# Fitting a helical minibinder to a glycoside hydrolase surface

How does a pair of helices complement a surface that mixes glycine-rich loops, aromatic rings and charges of both signs? Exposed backbone needs hydrogen-bond partners, rings need nonpolar company, and burying a charge is costly. That was the problem posed to a 63-residue minibinder by its target, a TtsA-like glycoside hydrolase family 108 domain-containing protein from Sphingobacteriaceae.

Target sequence: MAEKITGINEGGYANNPSDKGGETFAGIARNFWPKWTGWKHIDRYKSDHKKAKESGKTKLSLAAWVNASAKVSTEPVRDLIVLFYKENFWIINKLDQINDQQLANSIYDFGVNSGKGRAVQFLEQLFGVKKDGIMDPEVIRLANNSNPEETLKKYNAAREASYRSWAVGDQAQFLKSWLSRLKPYKK

Starting binder: MVTLEDLQASYMRMKQLKRRFKAALANKDKPLSKAQKRRYRRALKRMERELDRMYDQYKAQQQ

The two are predicted to dock like this:
């Protein structure tokens, strides 16, 4: 659903020593999300690869093996990836309770790139309430009682300001890409 | 103060730019110029250095 908007495809398994995230799968970095339940399945695939390689039963790299294992229709990892993005960026901010779908999608998308709490803080700032980054009943009521087109415009203007602050120096050429994330969802 | 959430968000932004660069490199219909490639690489290097600084600050705060 909303996860299609942000694009959750970071490709398959990688474990580059220079990557501060450590092991990664589908954009999920183990050093930053160590409690993701998918890791037990990734660890099982890694163990299976080690056994298969030691016995000469595979020539696949670790990454190719893990990627193929995750695609088996009975394996839960694809569903766990969807659940990861939904729980961390949609459910935690109670976006099902935001009446305007385009506003909910904008909050979700900004949360993925700026943090789930910051996405709520931007909404709180629009209404002049405490900016603790928690989507509580007061914030939900304010969002739902406001004019949805006007609120979305202001929220996306705040997102744009953030993107422009990131787009200094060599990053300026990427502003167009970041701004494209602000396009309204077709009904 | 640098939070874990700050690190997570910065990491996600960097990975998205890497994905766009990889896709742009693969696009034979609109090949990147040498200048465009250089700008991508500099931007990614700056983002990596910033993430490194944030990570170090985060770890120092855990004392």
């Amino acid at each position: 659903m909303a996860e299609k908007i942000t694009g959750i495809n970071e490709g398959g398994y990688a474990n580059n020593p220079s990557d501060k995230g450590g092991e990664t799968f589908a954009g999920i970095a183990r050093n930053f999300w160590p409690k993701w339940t998918g890791w037990k399945h990734i660890d099982r695939y890694k163990s299976d690869h080690k056994k298969a390689k030691e016995s000469g039963k595979t020539k696949l790299s670790l990454a190719a093996w893990v990627n193929a294992s995750a695609k088996v229709s009975t394996e839960p990892v694809r569903d766990l990836i969807v659940l990861f993005y939904k729980e961390n960026f949609w459910i935690i901010n109670k976006l099902d309770q935001i009446n305007d779908q385009q506003l909910a999608n904008s909050i979700y998308d900004f949360g993925v790139n700026s943090g789930k709490g910051r996405a709520v803080q931007f909404l709180e700032q629009l209404f002049g309430v405490k900016k603790d980054g928690i989507m509580d009943p007061e914030v939900i009521r304010l969002a739902n009682n406001s004019n949805p087109e006007e609120t979305l415009k202001k929220y996306n203007a705040a997102r744009e300001a953030s993107y422009r602050s990131w787009a200094v120096g060599d990053q300026a050429q990427f502003l167009k890409s970041w701004l494209s994330r602000l396009k309204p969802y077709k009904k | 103060m640098v939070t874990l959430e700050d690190l997570q968000a910065s990491y996600m932004r960097m990975k998205q730019l890497k994905r766009r660069f990889k896709a742009a490199l693969a696009n034979k219909d609109k090949p990147l110029s040498k200048a465009q490639k250089r700008r991508y690489r500099r931007a990614l290097k700056r983002m990596e250095r910033e993430l490194d600084r944030m990570y170090d600050q985060y770890k120092a705060q855990q004392q």

Nothing here was measured; every structure and outcome is a computed prediction. Each step was compared with the baseline, meaning the best design up to that point. Residues belong to the binder unless identified as the target's.

## 1. R46->W

As I read the prediction, R46->W was a loss for binding. On helix 2, R46 had rested against target D170 and formed a salt bridge with it. Tryptophan cannot supply that charge, which may explain the loss, but its position was too uncertain to interpret. The starting design remained the baseline.

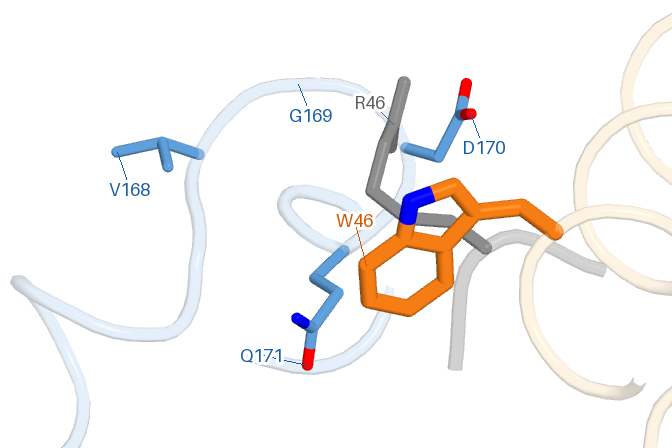
R46->W near target D170 and Q171, with the old side chain in gray, the new one in orange and target residues in blue. The close-ups each come from a single predicted structure, whose polar contacts are dashed; the discussion ignores those that don't recur across predictions.

## 2. K15->R

The model said K15->R left the strength of the interface intact. The helix 1 lysine had formed a salt bridge with target D19, whereas arginine only grazed target E10, D19, T24 and G27. Elsewhere, R39 gained a hydrogen bond to target Q173. The bridge thus seemed dispensable, and the baseline stood.

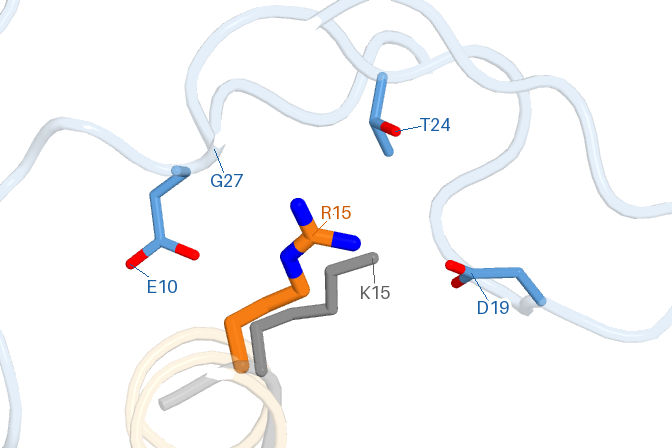
K15->R among target E10, D19, T24 and G27.

## 3. L17->F

Predicted binding after L17->F was on par with that of the baseline. Both side chains leaned from helix 1 onto target F174. Helix 2 contacts shifted, with A43 leaving that same ring, but the larger side chain brought no net benefit and was not kept.

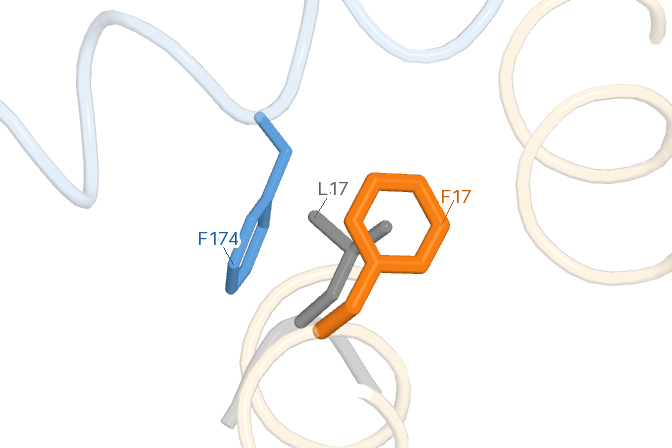
L17->F beside target F174.

## 4. R13->K

When R13->K was made, computed binding stayed put. On helix 1, arginine had touched target N113 and W166 and hydrogen-bonded to the former's backbone, while lying near the like charge of target R118. Lysine gave up the bond and lay against target W166 and W178. Gains and losses may have cancelled, and R13 was retained.

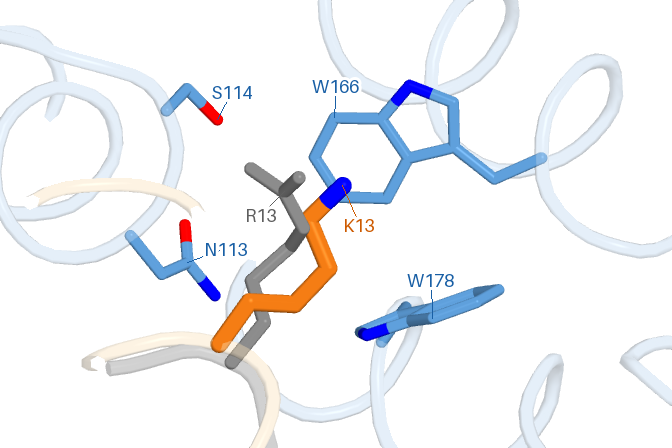
R13->K with target N113, S114, W166 and W178.

## 5. R39->Q and R42->N

In the presence of R39->Q and R42->N, modelled binding appeared unaffected. On helix 2, Q39 still touched target Q173, though the backbone hydrogen bond from that position disappeared. N42 exchanged a salt bridge with target D170 for a hydrogen bond. Neutral polar groups seemed adequate here, but the pair was not carried forward.

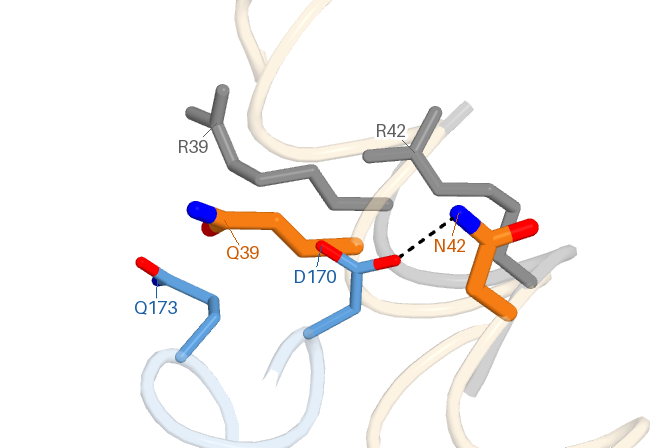
R39->Q and R42->N near target D170 and Q173.

## 6. E48->R and D52->A

I read the pair E48->R and D52->A as a predicted gain for binding. Position 48 had no stable target contact before or after, and position 52, also on helix 2, lay against target K20 in both designs. Elsewhere, D56 gained a salt bridge to target K20, M12 reached target F84 and L51 reached target F32, while Y11 and K15 lost their bonds to target D19.

Removing acidic groups may have suited the neighborhood of target D19, but the contacts gave no clear explanation, and neither replacement was tested alone. Both entered the baseline.

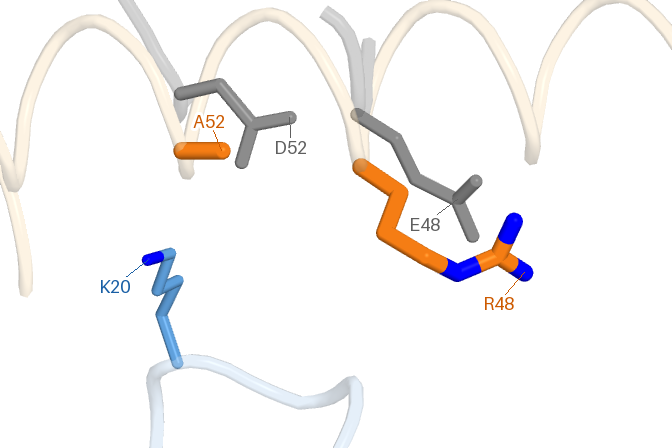
E48->R and D52->A, shown with target K20.

## 7. K15->Y

The model said K15->Y greatly strengthened the interface. In this baseline, lysine had merely brushed target E10, T24 and G27. Tyrosine settled against target I8, A26 and G27 and hydrogen-bonded to the backbone of target G11 and G27. K18 also gained a salt bridge to target D19, although D56 lost its bridge to target K20.

Glycines leave their backbone accessible, so a flat ring tipped with a hydroxyl probably fitted these loops better than flexible, charged lysine or arginine. Y15 joined the baseline.

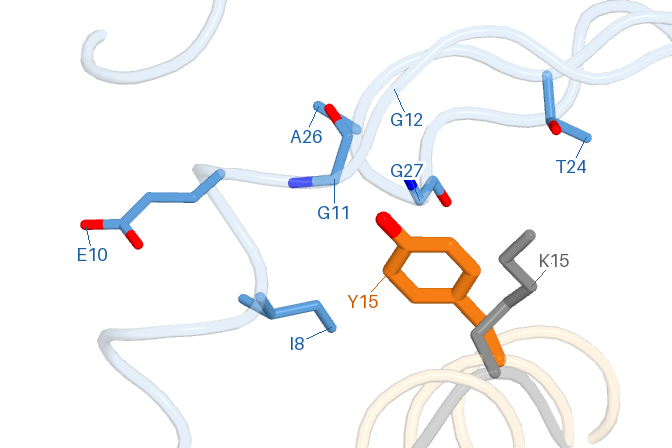
K15->Y among target I8, G11, A26 and G27.

## 8. D56->E

After D56->E, predicted binding was level with the baseline's. Either acid on helix 2 made only glancing contact with target K20, so the extra methylene apparently offered no useful reach. D56 stayed.

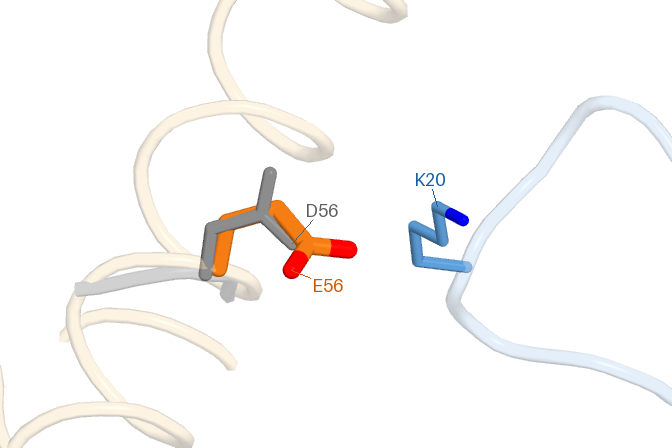
D56->E beside target K20.

## 9. M12->V and Y40->F

With M12->V and Y40->F made together, computed binding went down sharply. From helix 1, methionine had reached target G27, W33, Y85 and V112, whereas valine touched target I8, V112 and N113. On helix 2, Y40 had skimmed target D170, and F40 rested on target F174.

Losing the aromatic neighbors of M12 looked the likelier cause, but this step alone could not separate the replacements. Neither was kept.

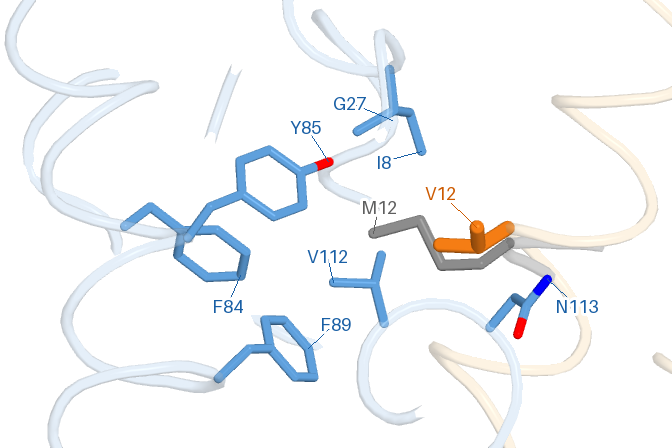
M12->V with target I8, G27, F84, Y85, V112 and N113.

## 10. M12->V

In the presence of M12->V alone, modelled binding appeared greatly diminished. Valine again lost contact with target G27, W33 and Y85. The effect spread along the helix, as Q8 and Y15 lost their hydrogen bonds to the backbone of target F32 and G27, respectively.

This replacement was therefore sufficient for a large loss. A short, branched side chain presumably could not fill the space that methionine threaded into. M12 remained.

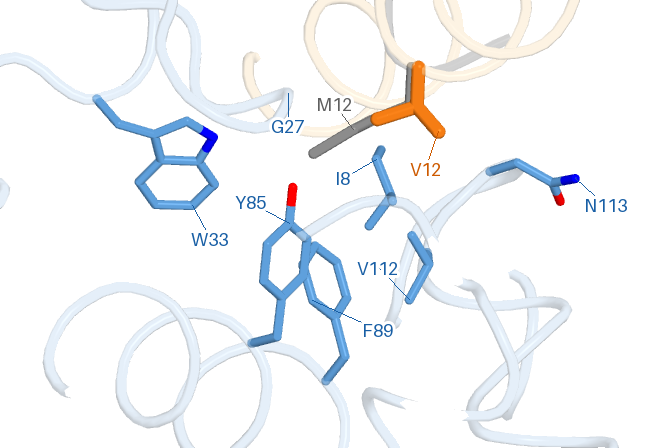
M12->V among target I8, G27, W33, Y85, V112 and N113.

## 11. L17->F

To my eye, L17->F on the updated baseline was a non-event for predicted binding. Phenylalanine again took over leucine's contact with target F174, and M12 picked up target F89. Ring against ring seemed no more useful than leucine against ring, so L17 stayed.

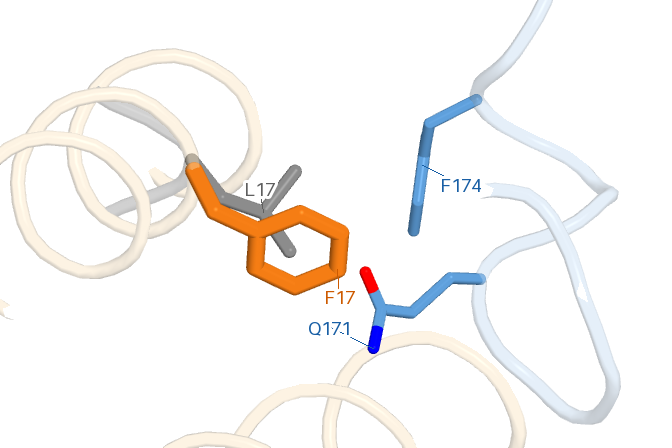
L17->F near target Q171 and F174.

## 12. R20->F

According to the model, R20->F left the interface about as strong as before. On helix 1, arginine had only skirted target F174 and W178, and phenylalanine lay against target S177. Elsewhere, R42 gained a salt bridge to target D170 and Y15 lost its hydrogen bond to target G11. The charge at position 20 seemed unimportant, and the baseline was unchanged.

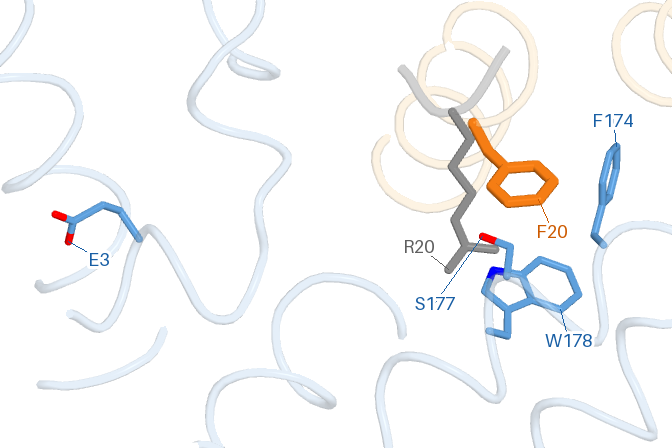
R20->F with target F174, S177 and W178.

## 13. Y11->H

Predicted binding after Y11->H was better than that of the baseline. On helix 1, tyrosine had contacted target G21, T24, G27, A29 and F32, with a hydrogen bond to the threonine. Histidine let go of the glycines, kept the rest and added a hydrogen bond to target D19.

A smaller ring bearing two nitrogens may have matched these polar partners better while still offering a flat face for packing. H11 was carried forward.

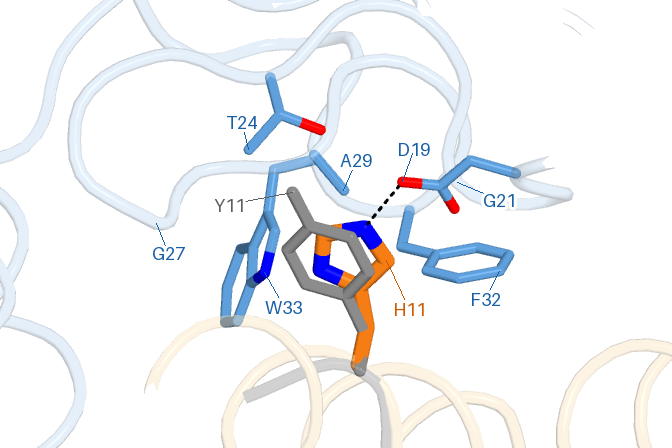
Y11->H among target D19, T24, A29 and F32.

## 14. Y40->I

When Y40->I was introduced, computed binding held steady. In this baseline the helix 2 tyrosine rested on target F174, and isoleucine did likewise, suggesting that the contact needed neither a ring nor a hydroxyl. K18 lost its salt bridge to target D19 and Q16 gained a hydrogen bond to target N113. Y40 was retained.

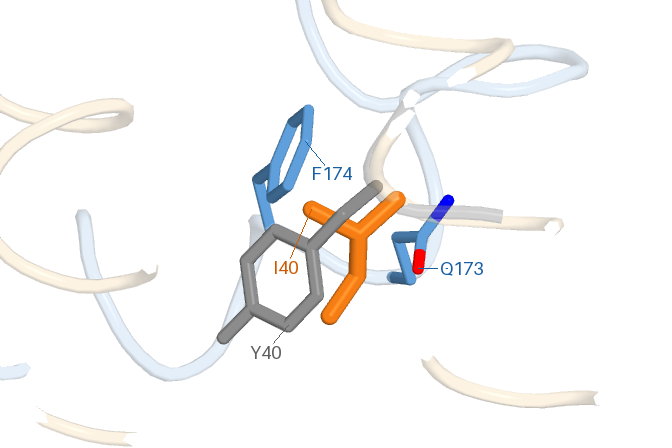
Y40->I near target Q173 and F174.

## 15. L17->F

With L17->F present alongside H11, modelled binding appeared unaffected. This time phenylalanine made only marginal contact with target F174, while R20 gained a hydrogen bond to target S177. Even looser packing seemed tolerable here, and the baseline kept leucine.

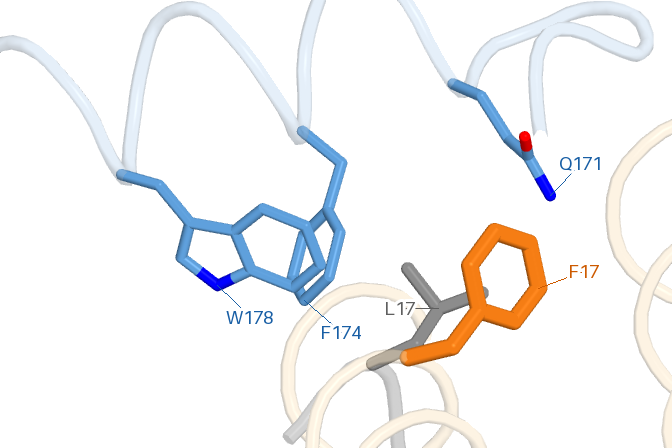
L17->F with target Q171, F174 and W178.

## 16. L17->V

The way I saw it, L17->V made no real difference to predicted binding. Valine still reached target F174, and Q16 and R20 gained hydrogen bonds to target N113 and S177, respectively. Unlike position 12, this position seemed to accept a short nonpolar side chain. The replacement was not adopted.

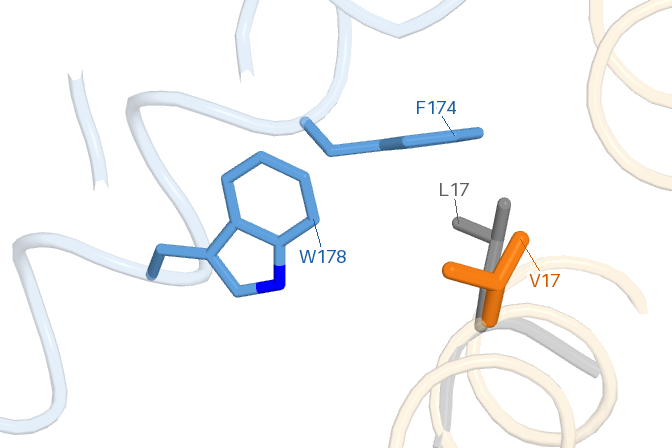
L17->V beside target F174 and W178.

## 17. R20->K

The model said R20->K preserved the strength of the interface. Both long, basic side chains lay against target S177. M12 and Q16 gained contact with target I8, without any overall advantage, and R20 stayed.

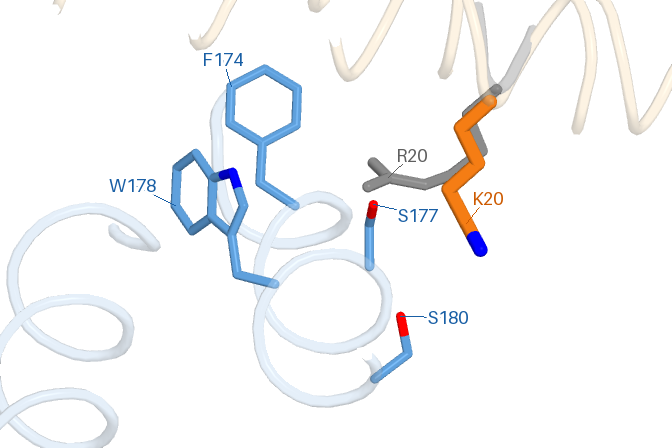
R20->K near target F174, S177, W178 and S180.

## The resulting design

The best design overall carried Y11->H, K15->Y, E48->R and D52->A. It was predicted to bind far better than the start, and its interface was modelled with confidence.

Final binder: MVTLEDLQASHMRMYQLKRRFKAALANKDKPLSKAQKRRYRRALKRMRRELARMYDQYKAQQQ

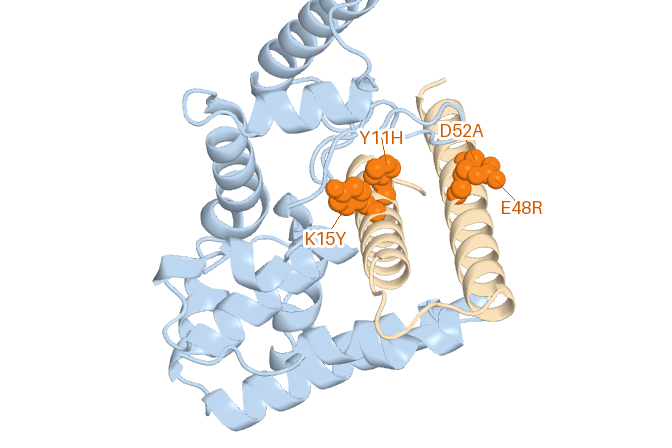
The whole final complex, with the target in pale blue, the binder in pale orange and side chains that differ from the start as orange spheres.

## What this target wants from a binder

The predictions favored an interface built around positions 11, 12 and 15 of helix 1. Position 11 did better with a compact polar ring that could bond to target D19 and T24. Position 12 favored long, flexible methionine, reaching target G27, Y85 and V112. Position 15 favored tyrosine against target A26 and G27; that packing persisted in the final design, whereas its backbone hydrogen bonds did not.

On helix 2, the predictions favored R48 and A52 as a pair over the original acids. Around target F174, every nonpolar or aromatic side chain tested singly at positions 17 and 40 served about equally, and positions 13, 20, 39, 42 and 56 tolerated the replacements tried. The choices to avoid, by these predictions, were valine at 12, tryptophan in place of arginine at 46, and a flexible basic side chain at 15.